A phenylalanine in a surface loop, with threonines before it and a tyrosine and glutamates nearby, marks this site on a putative pre-16S rRNA nuclease from Actinomycetes. The binder is a helical miniprotein of 71 residues.

Target: MPDGTRLGLDWGKARIGVAAANAGTTFAYPVETVTAGPDELQRLVSIVREFEPGVIYVGLPLTLKGERSFAAEFVLGKAAALAAVVAPVHVRLVDERMSTASASRSLGSAGRRAKQQRSVIDQAAAVEILQRAIDAEERDGEPVGEPAPKEEL

Starting binder: DFDYEKLSDKQKLNFYRQAKYVLKLYEEAKNKGISPKEFLEEFFEKNRKAFKSPKFRKQFSKVFEEILKKQ

Predicted complex (target, then binder):
Amino acid sequence: MPDGTRLGLDWGKARIGVAAANAGTTFAYPVETVTAGPDELQRLVSIVREFEPGVIYVGLPLTLKGERSFAAEFVLGKAAALAAVVAPVHVRLVDERMSTASASRSLGSAGRRAKQQRSVIDQAAAVEILQRAIDAEERDGEPVGEPAPKEEL
Amino acid sequence: DFDYEKLSDKQKLNFYRQAKYVLKLYEEAKNKGISPKEFLEEFFEKNRKAFKSPKFRKQFSKVFEEILKKQ
């Protein structure tokens, strides 16, 4: 069982939701929403240095059939880039099919208080991704999901 | 098992961040007349799997109340 801090990421095209579970607990809580773009990795590296995680879980939006969509390919590329810069911290992709986060994005939650709702939804999605991964770790006794693709290590 | 004194400075800062988040949940709930102690008891019970260590819960409660008093 990993004892260290865990991070969870909901990596969208506009925003990245970040959640953490501190060493000594398995309670996921929201950390921040990072603006996606050219500075995203710099900000994520700063967060990684601050939390010193043993593992980072990134939600992977597979199709219901388990196939890699365009959204999944986007996330896989981002996870690989992150893994390269945060090594030896492990980055793992976890299936977010049938998650509340996936369902909320499908329903188009934009509307009244859209800006505030988007931030809350992004962070809540990251919390759910992380909490599901931690629950699965507890069942399996080891980190779950698939390792991010690696470029150079 | 949990040992607060062995946490690094960064880990202690993150411990406070978690407590601040839970305090925010309390502030959203306090309009129902629940006391901080009652809130924490319910919170730990609802999240039993996440907060297994009595030492963790004891230290967490101290930090939670410390932050609350400073506000």
């Amino acid at each position: 069982m990993p004892d260290g801090t865990r991070l969870g990421l909901d990596w969208g095209k506009a925003r990245i939701g970040v959640a953490a579970a501190n060493a000594g607990t398995t309670f996921a809580y929201p950390v921040e929403t990072v603006t996606a773009g050219p500075d995203e990795l710099q900000r994520l590296v700063s967060i990684v240095r601050e939390f010193e995680p043993g593992v980072i879980y990134v939600g992977l939006p597979l199709t219901l059939k388990g196939e890699r969509s365009f959204a999944a390919e986007f996330v896989l590329g981002k996870a690989a880039a992150l893994a390269a810069v945060v090594a030896p911290v492990h980055v793992r992709l976890v299936d977010e099919r049938m998650s509340t986060a996936s369902a909320s994005r499908s329903l188009g939650s934009a509307g009244r208080r859209a800006k505030q709702q988007r931030s809350v939804i992004d962070q809540a999605a990251a919390v759910e991704i992380l909490q599901r991964a931690i629950d699965a770790e507890e069942r399996d006794g080891e980190p779950v999901g698939e390792p991010a693709p690696k470029e150079e290590l | 098992d949990f040992d607060y004194e062995k946490l690094s400075d960064k880990q202690k800062l993150n411990f406070y961040r978690q407590a601040k988040y839970v305090l925010k949940l309390y502030e959203e709930a306090k309009n129902k007349g629940i006391s901080p102690k009652e809130f924490l008891e319910e919170f730990f019970e609802k999240n039993r799997k996440a907060f297994k260590s009595p030492k963790f819960r004891k230290q967490f409660s101290k930090v939670f109340e410390e932050i609350l008093k400073k506000q």

All structures here are computed, and whether a change raises or lowers binding is a prediction that no measurement has confirmed. Each round mutates the parent sequence, the best binder so far, and is compared with it. Mutations always refer to the binder, and their partners are marked as target residues.

## Round 1: N31E/A50S

N31 in helix 1 has no steady contact, while A50 in helix 2 rests on target T26 and F27, with a backbone hydrogen bond to the former. What does N31E/A50S do?

Result: The pair is predicted to be tolerated, without gain, so the parent sequence stays. S50 hydrogen-bonds to target T26 but no longer packs against it, perhaps an even trade.

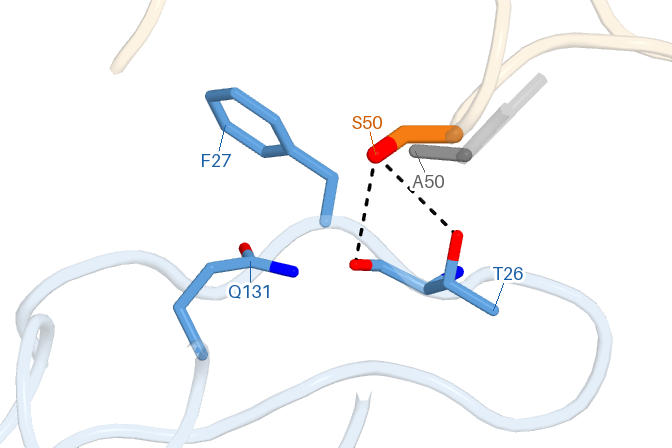
A50S near target T26, F27 and Q131, with the old side chain gray, the new one orange and the target blue. In every panel, a dashed line is a polar contact in that particular model; a bond that most other predictions lack is treated as absent in the text.

## Round 2: L13T/N14M/A50L

In helix 1, L13 grazes target E50, and N14 meets target F51 and bonds through its backbone to target N22. How does L13T/N14M/A50L fare?

Result: It is predicted to be severely damaging and is dropped. No reliable complex emerges, so any of the mutations could be responsible.

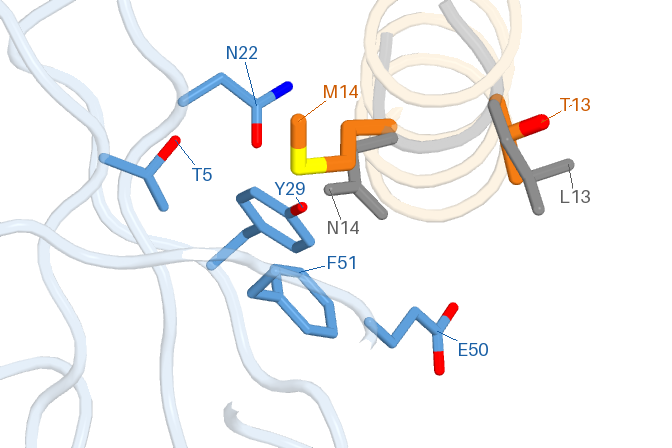
L13T/N14M near target N22, E50 and F51.

## Round 3: F15N/A50L

F15 in helix 1 only brushes target N22, whereas A50 lies against the target's loop. What follows from F15N/A50L?

Result: This pair is also predicted to be severely damaging, with no dependable pose, and is discarded. The recurrence of A50L suggests that leucine is too bulky beside target T26.

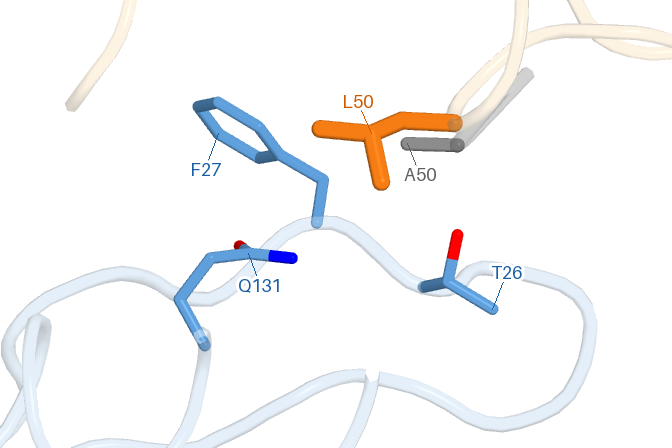
A50L near target T26, F27 and Q131.

## Round 4: L13I/R17G/Q18A

Further along helix 1 from L13, R17 forms a salt bridge with target E50, and Q18 hydrogen-bonds to target N22 while lying on target F27 and Y29. What about L13I/R17G/Q18A?

Result: The set is predicted to be very damaging and is rejected, with its placement uncertain. It removes the salt bridge and the amide, and glycine may also weaken the helix.

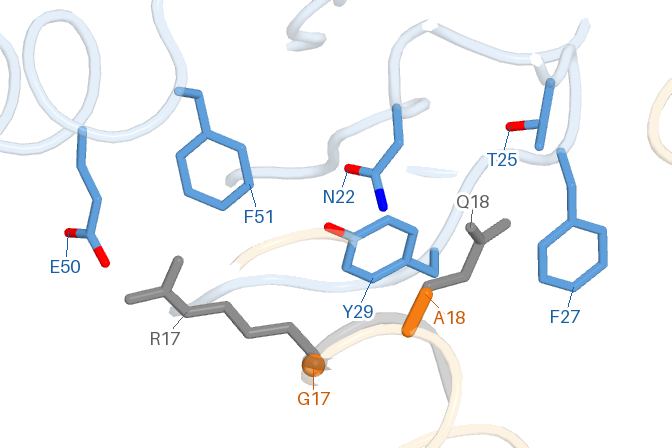
R17G/Q18A, overlaid on the parent pose, near target N22, F27, Y29 and E50.

## Round 5: F43A/F51L/F56W

The binder's F43 (helix 2), F51 (loop) and F56 (helix 3) together cover target G24, T25 and F27. How does F43A/F51L/F56W compare?

Result: It is predicted to be damaging and is not kept. A43 and L51 miss target F27, W56 retains only target T25, and binder K10 loses its salt bridge to target E52. New hydrogen bonds from Q18 and N47 apparently cannot compensate.

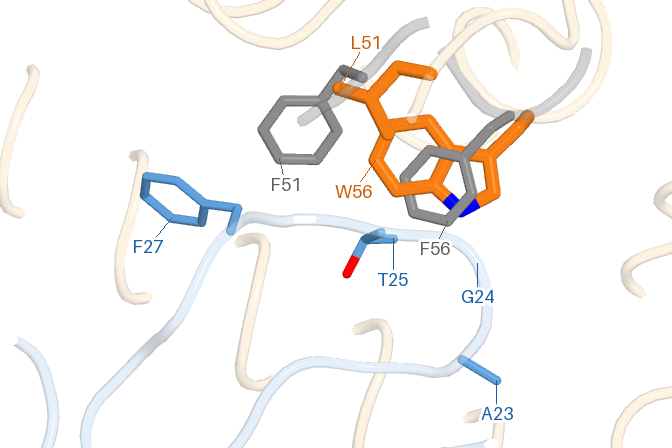
F51L/F56W near target G24, T25 and F27.

## Round 6: A50S/F56Y

A50 sits on target T26 and F27, and F56 on target G24 and T25. What happens when A50S/F56Y adds a hydroxyl to each?

Result: The pair is predicted to be advantageous and becomes the parent sequence. Both keep their packing, S50 adds a hydrogen bond to the backbone of target T26, and Q18 gains one to target T25. Small polar additions seem to suit this loop, though neither mutation is tested alone.

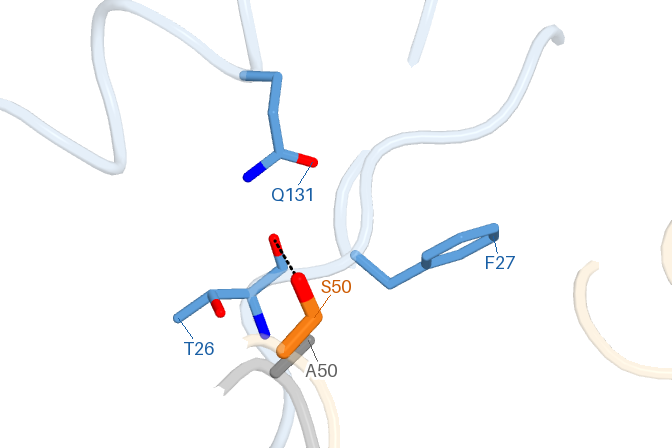
A50S near target T26, F27 and Q131.

## Round 7: Q18I/K49R

Q18 now hydrogen-bonds to target N22 and T25, while K49 in helix 2 skims target T26. Where does Q18I/K49R lead?

Result: It is predicted to be strongly damaging and is dropped. R49 gains a salt bridge to target E138 and I18 still meets the target's aromatic rings, but isoleucine cannot replace the amide's hydrogen bonds. K10 and N14 lose bonds too, suggesting that helix 1 is less well anchored.

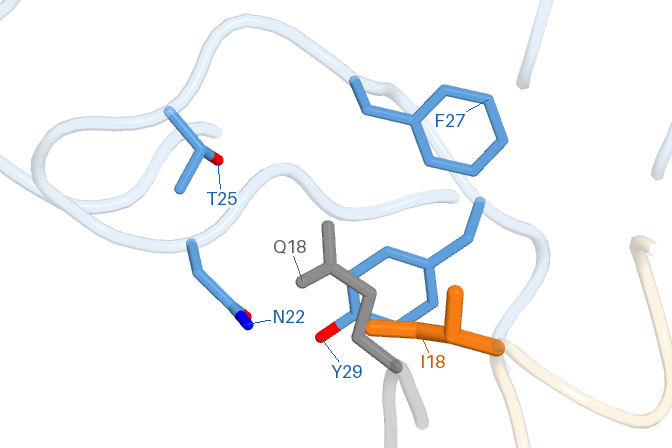
Q18I near target N22, T25, F27 and Y29.

## Round 8: N14D/K52H/Y56F

N14 contacts target N22 and F51, the binder's loop residue K52 grazes target E138, and Y56 covers target G24 and T25. What does N14D/K52H/Y56F bring?

Result: The combination is predicted to be severely damaging and is discarded. D14 bonds to target T5, but H52 and F56 have no steady contact, and K10 loses its salt bridge. Adding negative charge near the target's glutamates may contribute.

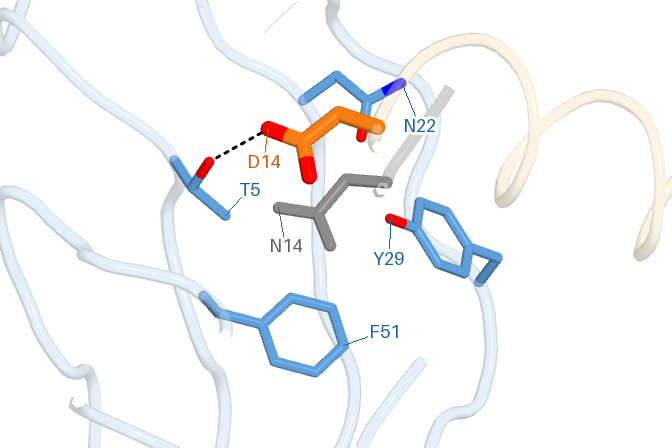
N14D near target T5, N22 and F51.

## Round 9: R17I/Q18P/Y26F

R17 pairs with target E50 and Q18 bonds to the target's loop, while binder Y26 in helix 1 has no steady contact. How does R17I/Q18P/Y26F fare?

Result: No credible pose is found, and the set, predicted to be very damaging, is rejected. Both polar anchors are gone, and proline probably distorts the helix.

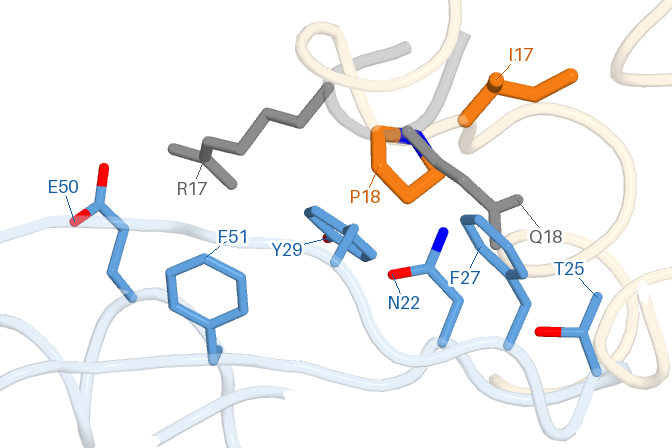
R17I/Q18P, overlaid on the parent pose, near target N22, F27, Y29 and E50.

## Round 10: N14H/F15M

N14 lies against target F51, and F15 is at the fringe, near target N22. What is the effect of N14H/F15M?

Result: The pair is predicted to be tolerated, leaving the parent sequence in place. H14 keeps the backbone bond to target N22 and adds a hydrogen bond to target E50. K10 loses its bonds to target R49 and E52, which may cancel the gain.

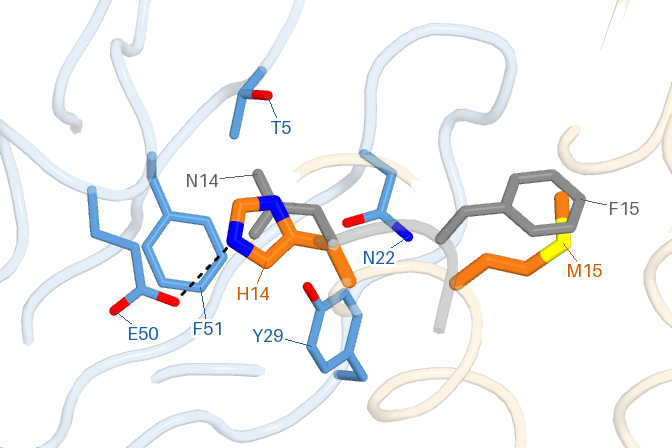
N14H/F15M near target N22, E50 and F51.

## Round 11: Y21W/F43I/S50L

Y21 in helix 1 spans target F27, Y29 and P30, and both F43 and S50 also touch target F27. What comes of Y21W/F43I/S50L?

Result: It is predicted to be severely damaging and is not kept. Leucine at position 50 again coincides with an unreliable complex, though the reshaped aromatic pocket could also matter.

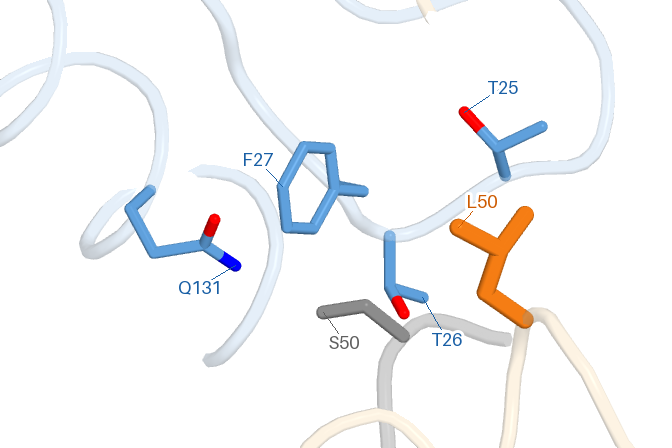
S50L near target T25, T26 and F27.

## Round 12: F15V/N47S/Y56F

F15 brushes target N22, N47 in helix 2 leans on target F27, and Y56 lies over target G24 and T25. How does F15V/N47S/Y56F compare?

Result: These mutations are predicted to be strongly damaging and are dropped. S47 hardly reaches target F27, F56 loses steady contact, and binder F51 leaves target T25. The grip on the loop appears to loosen.

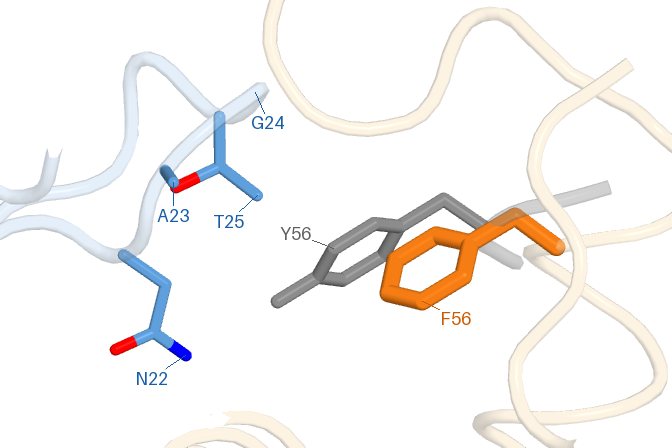
Y56F near target N22, G24 and T25.

## Round 13: Q11R/N14H

Q11 in helix 1 only grazes target A23, a turn away from N14 and its contact with target F51. What does Q11R/N14H do?

Result: The pair is predicted to be damaging and is rejected. R11 forms a salt bridge with target E52 and H14 bonds to the backbone of target E50, while R17 packs less against that glutamate. These contacts do not clearly explain the decline.

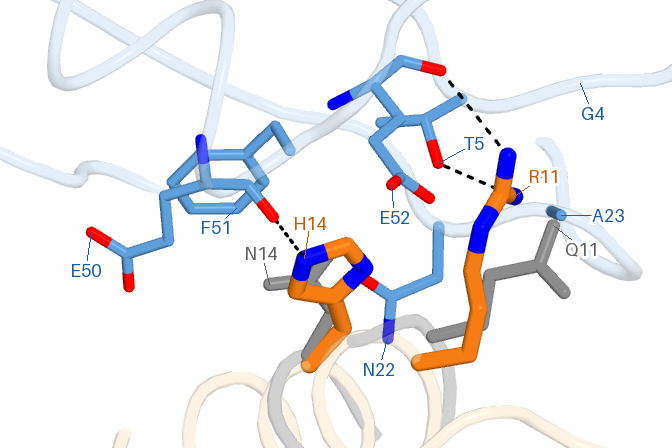
Q11R/N14H near target A23, E50, F51 and E52.

## Round 14: N14D/R17Q/Q18I

N14, R17 and Q18 bond to target N22, T25 and E50 from one face of helix 1. What about N14D/R17Q/Q18I?

Result: Predicted to be very damaging, the set gives no trustworthy pose and is discarded. A more negative helix without the Q18 amide probably matches this acidic, polar surface poorly.

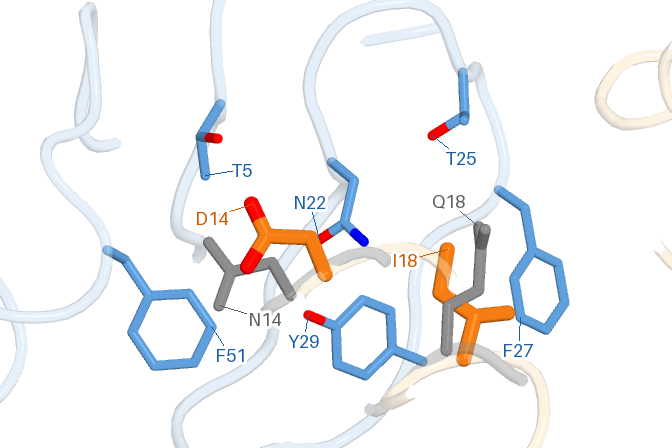
N14D/Q18I near target N22, T25, F27 and F51.

## Round 15: Q18W/N47M

Q18 and N47 touch target F27 from different helices. How does Q18W/N47M, which replaces both amides, fare?

Result: It is predicted to be severely damaging and is dropped, with the binding mode unresolved. Tryptophan may neither fit nor supply glutamine's hydrogen bonds.

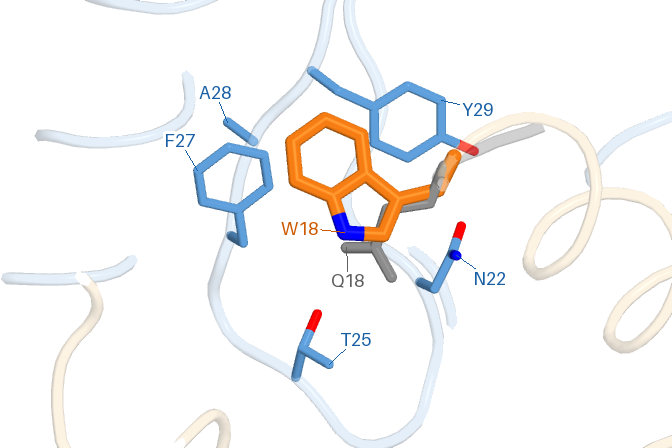
Q18W, overlaid on the parent pose, near target N22, T25, F27 and Y29.

## Round 16: Q11R/K24Y/P36A

Q11 skims target A23, while K24 (helix 1) and P36 (helix 2) have no steady contact. What follows from Q11R/K24Y/P36A?

Result: The set is predicted to be advantageous and becomes the parent sequence. R11 only brushes target D3, G4, A23 and E52, and Y24 and A36 make no steady contact. Yet Q18, S50 and Y56 gain hydrogen bonds to target F27 (backbone), T26 and N22, respectively. The benefit may be indirect, and no single mutation can be credited.

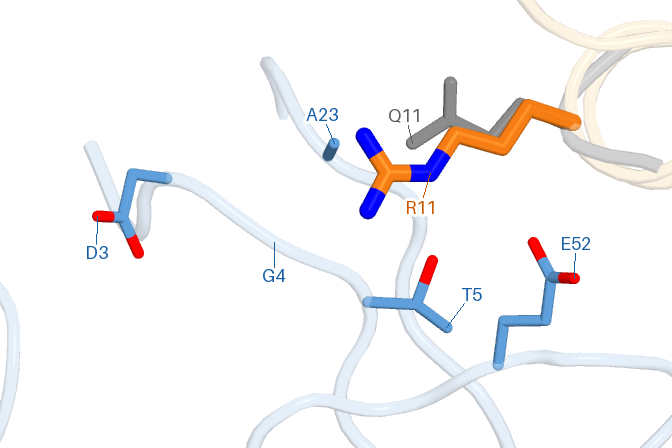
Q11R near target D3, G4, A23 and E52.

## Round 17: E27Y/K30L/V63N

The binder's E27 and K30 (helix 1) and V63 (helix 3) have no steady target contact. What does E27Y/K30L/V63N change?

Result: It is predicted to be strongly damaging and is rejected. The new residues also stay clear of the target, so contacts offer no explanation. The polar N63 might disturb the binder's own fold.

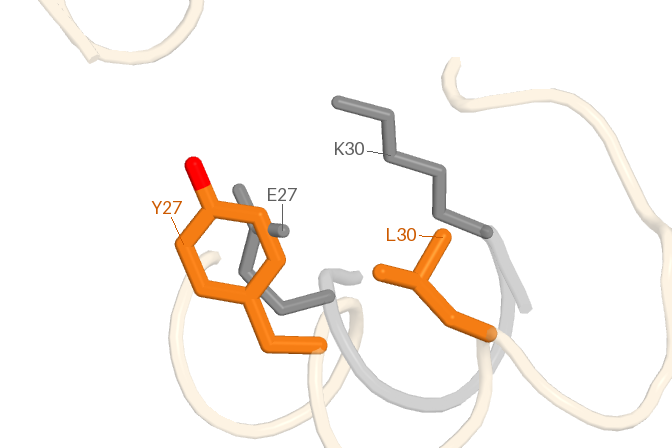
E27Y/K30L, with no target residue close enough to draw.

## Round 18: N14H/Q18E

N14 contacts target N22 and F51, and Q18 bonds to target N22, T25 and the backbone of F27. How does N14H/Q18E compare?

Result: The pair is predicted to be damaging and is not kept. H14 bonds to target E50, but of the Q18 hydrogen bonds, E18 retains only the one to target T25. A likely reason is that glutamate, though similar in shape, lacks the amide's donor group.

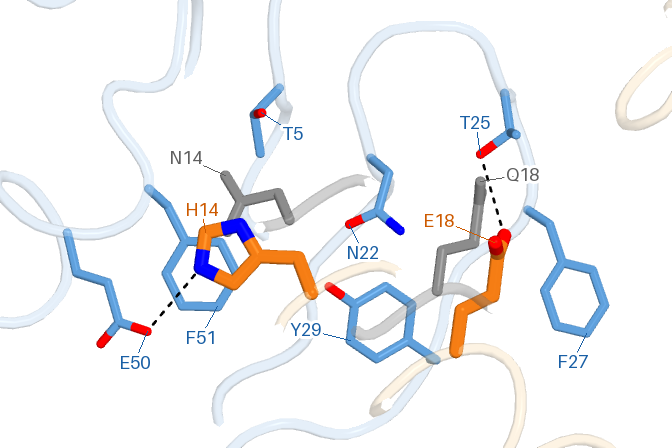
N14H/Q18E near target N22, T25, F27 and E50.

## Round 19: Q18M/S50A/Y56F

Q18, S50 and Y56 all hydrogen-bond to the target's loop between N22 and F27. What happens with Q18M/S50A/Y56F?

Result: It is predicted to be damaging, and the parent sequence stays. All three still pack against the loop, but their side-chain hydrogen bonds vanish, as does the salt bridge from binder K52 to target E138. Shape alone seems insufficient here.

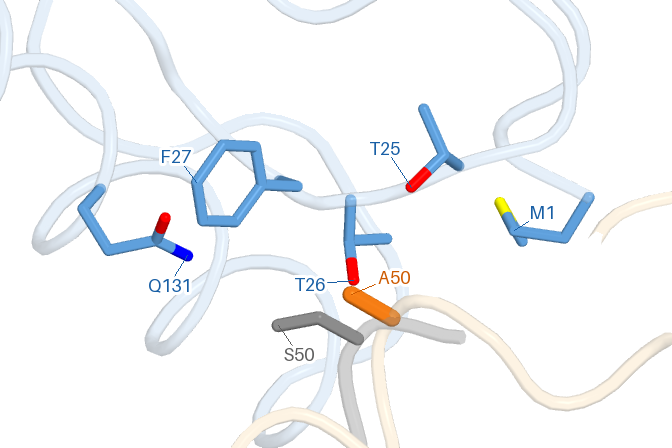
S50A near target T25, T26 and F27.

## What the predictions favor

The best design comes from round 16 and carries Q11R/K24Y/P36A/A50S/F56Y. It is predicted to bind far better than the starting binder, with a confidently modelled interface.

Final binder: DFDYEKLSDKRKLNFYRQAKYVLYLYEEAKNKGISAKEFLEEFFEKNRKSFKSPKYRKQFSKVFEEILKKQ

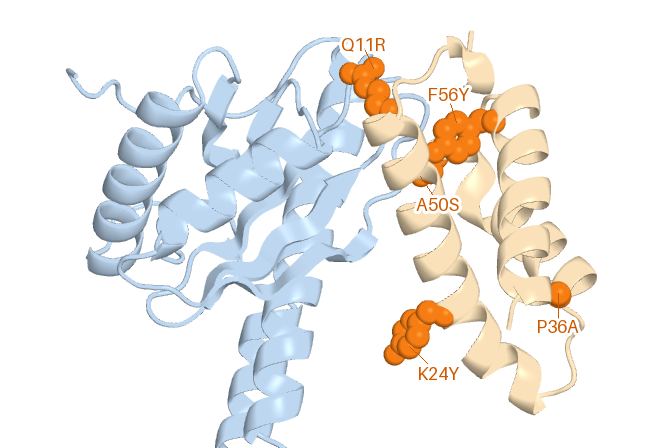
The final complex, with the target pale blue, the binder pale orange and side chains that differ from the start as orange spheres.

Because mutations came in groups, preferences at single positions are inferences. The predictions favor enclosing target F27 with the binder's aromatic Y21, F43 and F51, supported by N47, while hydrogen-bonding to the surrounding loop. That means glutamine at binder position 18, a small residue, preferably serine, at 50, and tyrosine at 56. Positive side chains at 10, 17 and 52 complement target E52, E50 and E138. Position 14 favors asparagine, with histidine tolerated in only one combination.

The predictions argue against leucine at 50, aspartate at 14, and replacing R17 or Q18. They also warn that an extra salt bridge need not help, and that mutations away from the interface can be costly.